# Substitutions in a minibinder against PaaX

An arginine on a helix of PaaX, reached by both a loop and a strand of the starting binder, marked the centre of the site. The target was PaaX from Gammaproteobacteria, the negative regulator of the phenylacetic acid degradation operon, and the binder had 71 residues. All structures and effects reported here came from computational prediction, and none was measured.

Target sequence: MSALSSVNDLLQQFCRRKPMRGGSLIVTLFGDSISQHGNQVWLGDVIRVLEPFGLNQRLVRTSVYRLIQEGWLQAEQVGRRSYYRFSDFGLRHYQRAARRIYGLQSETWDNQWTLVMPAQLADEQREALRKELLWLGYGALVPGVLAYPRGEHEALAETLGELGVADKVIVMRACTDEICVAGTVRRQAYNCWRLNELEARYRDFLNQFRPLLESLATAPLADEQCFQLRTLLIHEYRRILLKDTELPVELLPEDWAGAAAQGLTAELYRLVHRGALNFIERELQHVGGTLPPPQQEYFDRFGGLG

Starting binder: MIIYVLAKYSEDPEAMEAEVKRLVKRELEEDGIDLGDGSLPVKVYDAETGEEIATYLAWYDDNGEVVVSRV

Backbone model:
Amino acid sequence: MSALSSVNDLLQQFCRRKPMRGGSLIVTLFGDSISQHGNQVWLGDVIRVLEPFGLNQRLVRTSVYRLIQEGWLQAEQVGRRSYYRFSDFGLRHYQRAARRIYGLQSETWDNQWTLVMPAQLADEQREALRKELLWLGYGALVPGVLAYPRGEHEALAETLGELGVADKVIVMRACTDEICVAGTVRRQAYNCWRLNELEARYRDFLNQFRPLLESLATAPLADEQCFQLRTLLIHEYRRILLKDTELPVELLPEDWAGAAAQGLTAELYRLVHRGALNFIERELQHVGGTLPPPQQEYFDRFGGLG
Amino acid sequence: MIIYVLAKYSEDPEAMEAEVKRLVKRELEEDGIDLGDGSLPVKVYDAETGEEIATYLAWYDDNGEVVVSRV
């Protein structure tokens, strides 16, 4: 089986996904590619390069419209052509995700926890607090204790204020005492942050993409397929990262699938990035012609692309 | 730019789309508007009640024909 067949299989699997989330893929296209190459692209090229991913023209146009309404993209009409770019908002929001997508692991955990305990809450208020804090990445470490393995002062204070419960909860900063039996907190974290579900997502990702390493060793991809693989790789990885609460490595199990997924992503990206750049700079246009080479920041991805 | 149309409401999405397309084609012709390769929002109001029904997006397909899609 050639590398060409493997990329086509990935694209066909992606096309069968329902419902098709066009806006998210478009954000990936702009963040991974367009923004690094002058941050402007012709609509016709967007439609053309997204068609193999299963996005028809109708879905591309309606998704771009919604992204503009949400403040992600900006449009410019020049003559009969429409050009699109990330807004300043889109650039900043993607950059926050980009640190996780393209960066090395964060290593410095201060060994501290934020604990939130309801004190004098009615059942309805307690449930509302629980839902909001779980959304913020807290875990129900034990009954009655919501825990976060870092401090986050403004988000917590604001949430307690919005719920009207700031005077009815106890908030403490804590660290694990040496008396604690090794592994006890890790086992609780695994369950309360539902790491089994997150790990299954990473393992599915690994099963989907790891075979391509072998295929690429025997048959290099055409430039367009390098672009397609790079785009789909980043899109699928970003989707998992959005559900990953980023627990400190000290709380993760040994052989954590997320670490393997990061390594695979970096390796595949390096293997295909030159072909993807060639495709982008040859085939995509802005108002002034073909897209320029990427800015220096691009080459810092994954610790260096060379 | 936004196009505003008063349309006869239909619960059938295909009938509603066809009505909006017809009205948009008329507006583009009457006002001499050329969409180029772009997309133009269309605000659709109920001809009986005056209430806003939906927003559609209009563009030219590959044959130059007007198409619309609800957003």

That arginine was target Arg61, which hydrogen-bonded to binder loop residues Asp37, Gly38 and Ser39. Asp37 also reached target Trp42, Arg80, Arg81 and Ser82. The binder's strands lay across target Arg58, Arg61, Thr62 and Tyr65, while binder Glu17 and Asp34 formed salt bridges with target Arg58 and Arg80, respectively. Each candidate carried binder substitutions and was compared with the best design so far.

## Ser69 to Ala and Arg70 to Glu

With Ser69 changed to Ala and Arg70 to Glu in the fourth strand, the candidate was predicted to bind more tightly and became the best design so far. Ala69 gave up serine's hydrogen bond to target Arg58 but still rested against it. Position 70 went from grazing target Thr62 to grazing Arg66. A negative charge may have suited this arginine-rich surface, though neither substitution was tested alone.

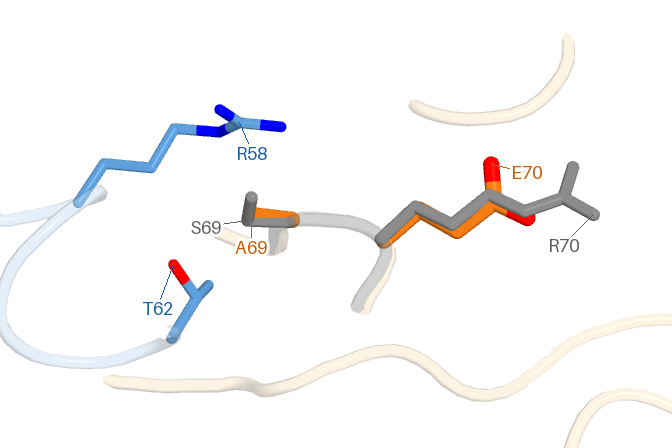
Ser69 to Ala and Arg70 to Glu near target Arg58 and Thr62, with old side chains gray, new ones orange and target residues blue. These views use one predicted model apiece and draw its polar contacts as dashes; the discussion ignores those that don't recur across predictions.

## Trp59 to Tyr

Changing Trp59 to Tyr in the third strand left predicted binding about the same, and the candidate was not kept. The smaller ring traded target Arg58 for Gln57 while staying against Arg61. Binder Thr55 gained contact with target Tyr65 and binder Val71 lost target Thr62, so gains and losses may have balanced.

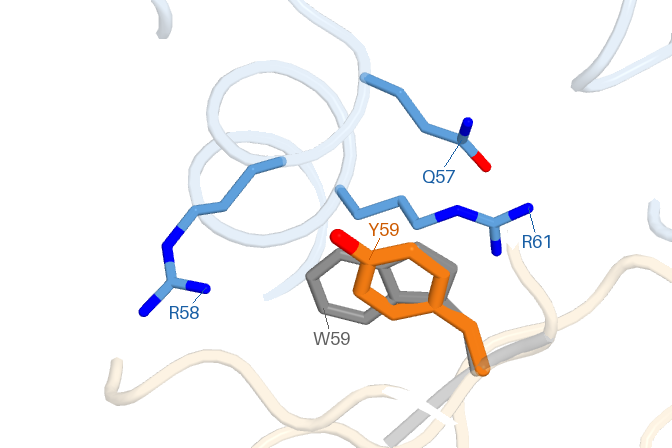
Trp59 to Tyr beside target Gln57, Arg58 and Arg61.

## Asp37 to Gly, Ser39 to Gly and Pro41 to Met

Substituting Gly for both Asp37 and Ser39, and Met for Pro41, gave a candidate predicted to bind far more weakly. It could not be placed reliably on the target and was dropped. Gone were the side chains that had hydrogen-bonded to target Trp42, Ser82 and Arg61, and the proline that had touched target Tyr65. The glycines may also have loosened the loop.

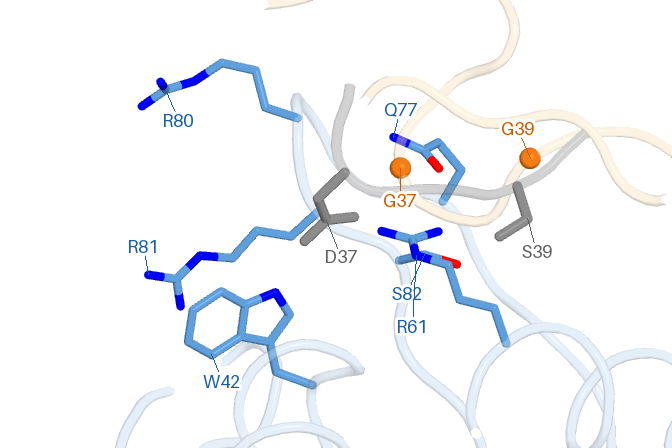
Asp37 to Gly and Ser39 to Gly, with target Trp42, Arg61 and Arg80 to Ser82.

## Met16 to Phe

Met16 to Phe, in the first helix, was predicted to tighten binding and was carried forward. Neither side chain touched the target consistently, so contacts did not explain the gain. The ring may have steadied the binder's own fold.

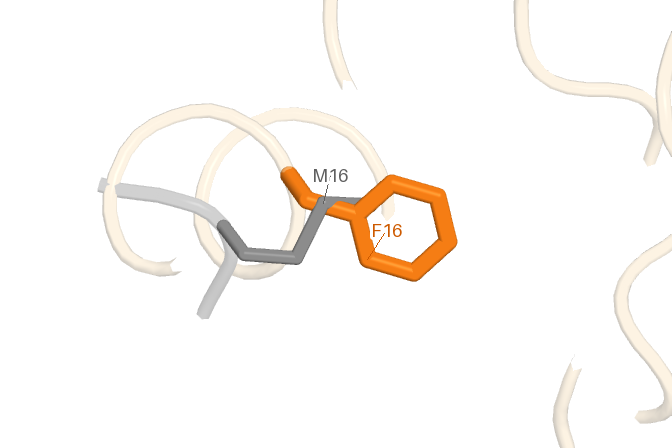
Met16 to Phe, with no target residue near enough to draw.

## Leu28 to Ile and Trp59 to Tyr

Pairing Leu28 to Ile with Trp59 to Tyr weakened predicted binding, and the pair was set aside. Tyr59 again exchanged target Arg58 for Gln57, and binder Val71 shifted from target Thr62 to Arg66. Position 28 made no lasting target contact. Isoleucine, branched close to the backbone, may have fitted the helix less well, but it was not tested alone.

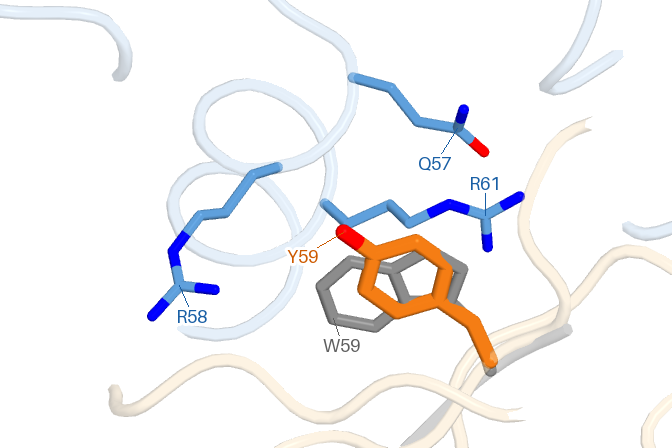
Trp59 to Tyr, with target Gln57, Arg58 and Arg61.

## Asp31 to Glu, Ser39 to Asn and Trp59 to Tyr

The candidate combining Asp31 to Glu, Ser39 to Asn and Trp59 to Tyr was predicted to bind more weakly and was not kept. Position 31 stayed off the interface. Asn39 retained serine's hydrogen bond to target Arg61 and also reached its backbone. Tyr59 lay against that arginine too, while binder Leu57 lost touch with it, suggesting a less favorable arrangement around Arg61.

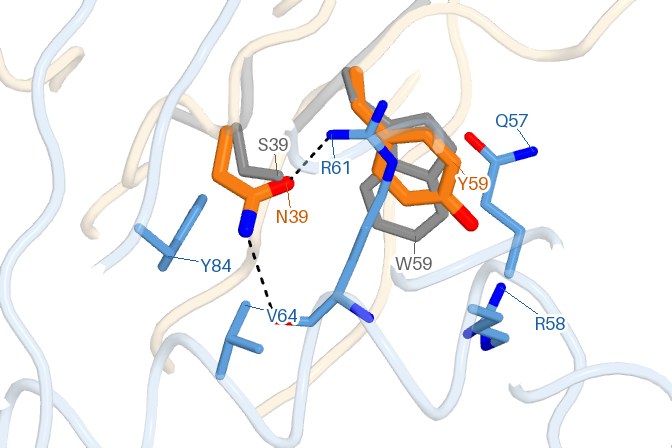
Ser39 to Asn and Trp59 to Tyr near target Gln57, Arg58 and Arg61.

## Leu6 to Asn and Ser39 to Asn

Leu6 to Asn together with Ser39 to Asn made little difference to predicted binding, so the best design so far stood. Loop position 6 had no regular target contact. Asn39 engaged target Arg61 more extensively than serine had, without evident benefit. Here Trp59 was present and binder Leu57 kept its contacts.

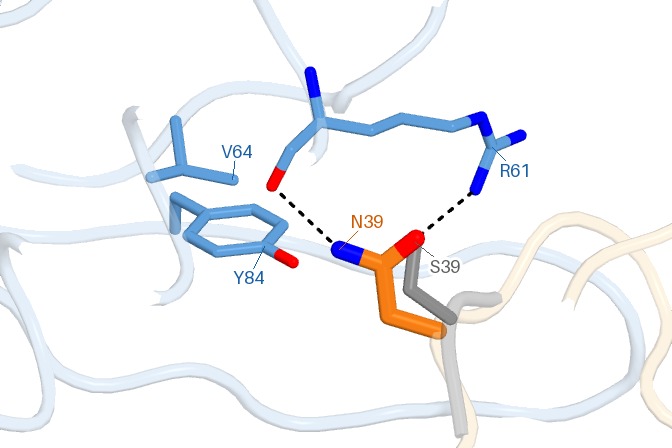
Ser39 to Asn among target Arg61, Val64 and Tyr84.

## Val5 to Ile, Ser39 to Asn and Trp59 to Tyr

Weaker binding was predicted for Val5 to Ile with Ser39 to Asn and Trp59 to Tyr, and the candidate was discarded. Position 5, in the first strand, stayed clear of the target. As before when Asn39 accompanied Tyr59, binder Asp62 gained a hydrogen bond to target Gln57 and binder Leu57 lost target Arg61. The repetition suggested a poor pairing, although a third substitution was present each time.

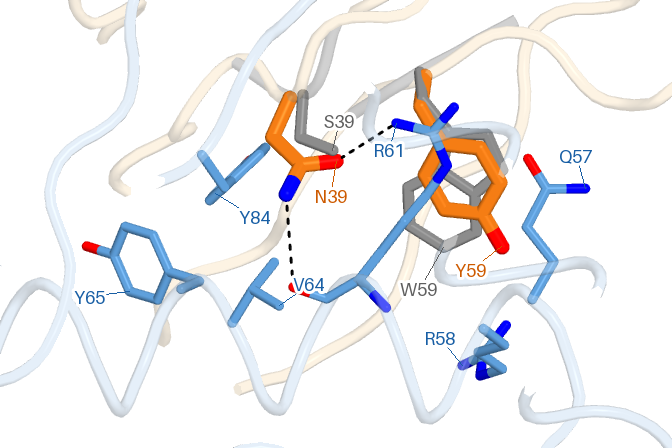
Ser39 to Asn and Trp59 to Tyr, with target Gln57, Arg58, Arg61 and Tyr65.

## Leu35 to Tyr, Ser39 to Phe and Val71 to Glu

With Leu35 changed to Tyr, Ser39 to Phe and Val71 to Glu, the design was predicted to bind much more weakly and was dropped. Tyr35 kept a backbone hydrogen bond to target Gln77. Phe39 lay against target Arg61, Val64 and Tyr65 but could not supply serine's hydrogen bond. Glu71 lost target Thr62, gained a backbone hydrogen bond to Arg66 and put a charged side chain beside Tyr65. The lost polar bond or the new charge could have been costly.

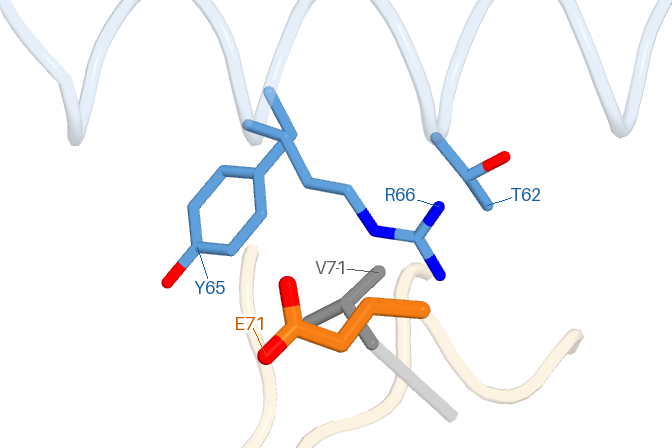
Val71 to Glu beside target Thr62, Tyr65 and Arg66.

## Ser10 to Tyr, Glu27 to Arg and Trp59 to Tyr

Ser10 to Tyr, Glu27 to Arg and Trp59 to Tyr together were predicted to bind more tightly, and all three were carried forward. Loop position 10 and helix position 27 made no persistent target contact. Tyr59 lay against target Gln57 and Arg61, and binder Val71 moved from target Thr62 to Arg66. Both shifts had also appeared in a candidate that fared worse, so the contacts left this gain unexplained.

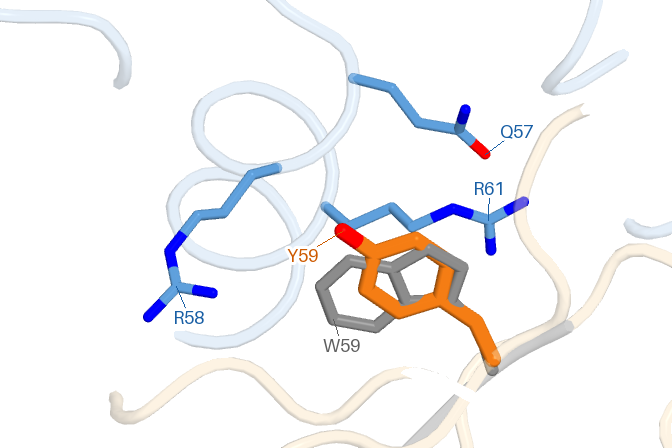
Trp59 to Tyr alongside target Gln57, Arg58 and Arg61.

## Asp37 to Glu and Tyr59 to Phe

Changing Asp37 to Glu and Tyr59 to Phe led to far weaker predicted binding, and neither was kept. Glu37 still hydrogen-bonded to target Trp42 but lost the bond to the Ser82 side chain, perhaps because it was too long. Phe59, lacking tyrosine's hydroxyl, added contact with target Arg58, while binder Leu57 lost target Arg61. Either substitution could have contributed.

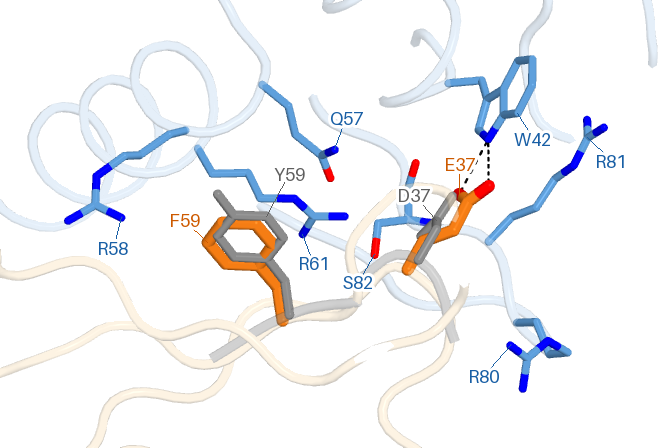
Asp37 to Glu and Tyr59 to Phe, with target Trp42, Gln57, Arg58, Arg61 and Ser82.

## Ala69 to Thr

Ala69 to Thr was predicted to bind about as well and was not adopted. The hydroxyl restored a hydrogen bond to target Arg58, but the backbone of binder Val68 lost its own bond to that arginine, a plausibly even exchange.

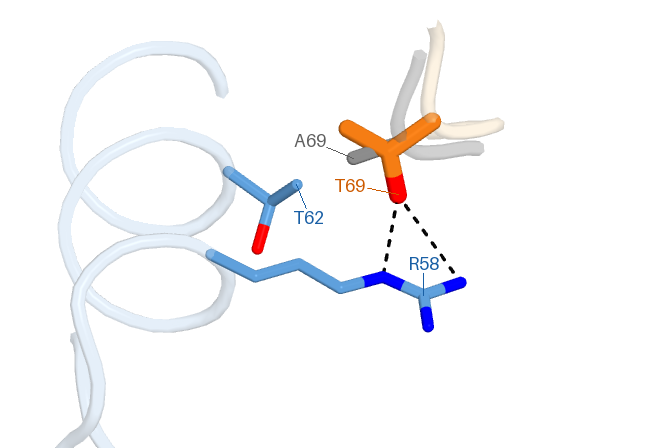
Ala69 to Thr near target Arg58 and Thr62.

## Asp37 to Trp

On its own, Asp37 to Trp weakened predicted binding, so aspartate stayed. The large ring touched target Trp42, Gly44, Arg80 and Arg81, and backbone hydrogen bonds persisted. Aspartate's side-chain bonds to target Trp42 and Ser82 disappeared, along with its charge. Extra surface contact apparently could not replace them.

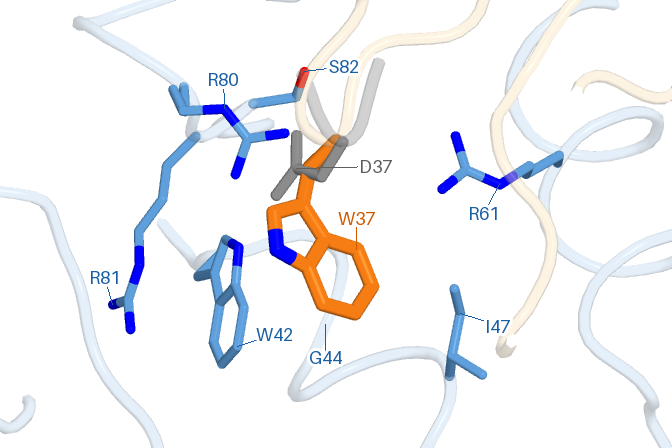
Asp37 to Trp among target Trp42, Gly44, Arg61 and Arg80 to Ser82.

## Thr55 to Ile

Predicted binding held level with Thr55 to Ile in the third strand, and threonine was retained. Both branched side chains leaned on target Tyr65, so added hydrophobicity seemed to offer little.

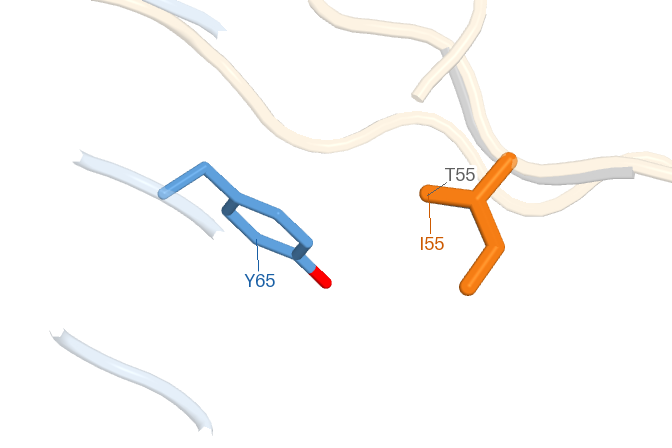
Thr55 to Ile beside target Tyr65.

## Leu35 to Ile

Leu35 to Ile produced no clear change in predicted binding and was not kept. Both loop residues only brushed target Gln77, leaving little for their different shapes to affect.

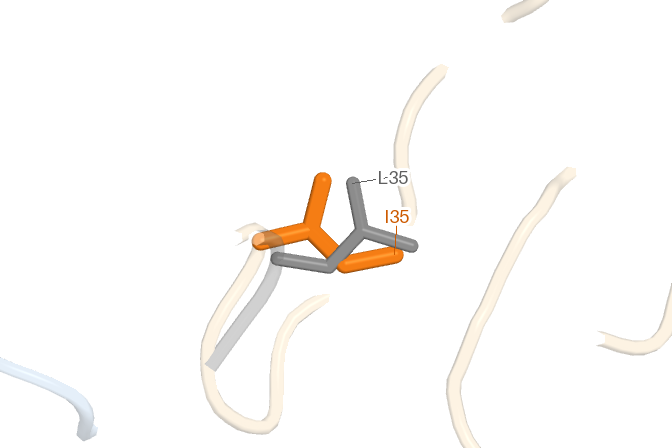
Leu35 to Ile, with no target residue close enough to show.

## Leu35 to Phe

For Leu35 to Phe, predicted binding was essentially unchanged, and leucine remained. Phe35 hydrogen-bonded to target Gln77 through its backbone, not its ring. Binder Gly38 gained a backbone bond to target Ser82 as binder Asp37 lost some contact there, suggesting a small readjustment of the loop.

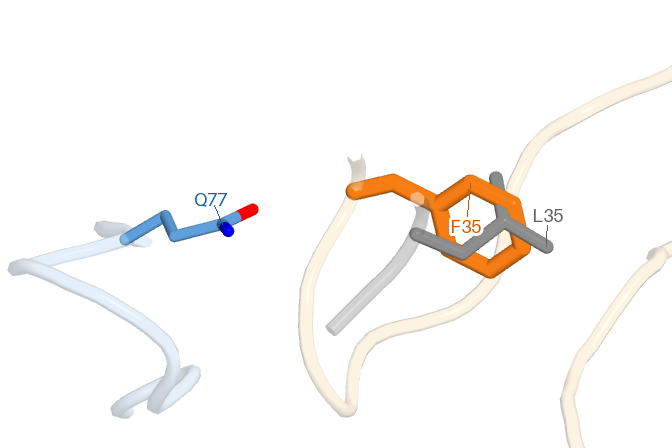
Leu35 to Phe near target Gln77.

## The best design and what PaaX wanted

The best design overall carried Ser10 to Tyr, Met16 to Phe, Glu27 to Arg, Trp59 to Tyr, Ser69 to Ala and Arg70 to Glu. It was predicted to bind far more tightly than the start, with a confidently modelled interface.

Final binder: MIIYVLAKYYEDPEAFEAEVKRLVKRRLEEDGIDLGDGSLPVKVYDAETGEEIATYLAYYDDNGEVVVAEV

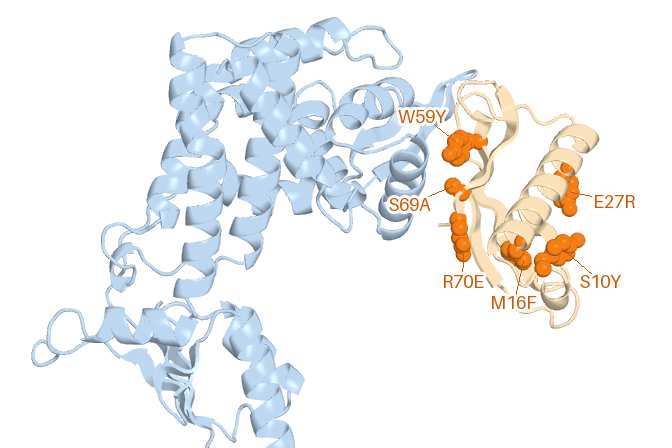
The final complex, with the target pale blue, the binder pale orange and substituted side chains as orange spheres.

The predictions favored a short acidic side chain at binder position 37, bonding to target Trp42 and Ser82, and a small polar one at 39 for target Arg61. Binder Glu17 and Asp34, never varied, supplied salt bridges to target Arg58 and Arg80. Binder Pro41, Thr55, Leu57 and Val71 covered target Tyr65 with uncharged side chains. Position 59 accepted Trp or Tyr against target Arg61, position 69 accepted Ala or Thr against target Arg58, and position 35 tolerated several hydrophobic residues. Positions off the interface also mattered, as Phe16 showed.

The clearest thing to avoid was replacing Asp37, since every candidate that did so was predicted to bind more weakly. With less certainty, because they came in combinations, the predictions also disfavored Gly or Phe at 39, Asn39 alongside Tyr59, and Glu at 71.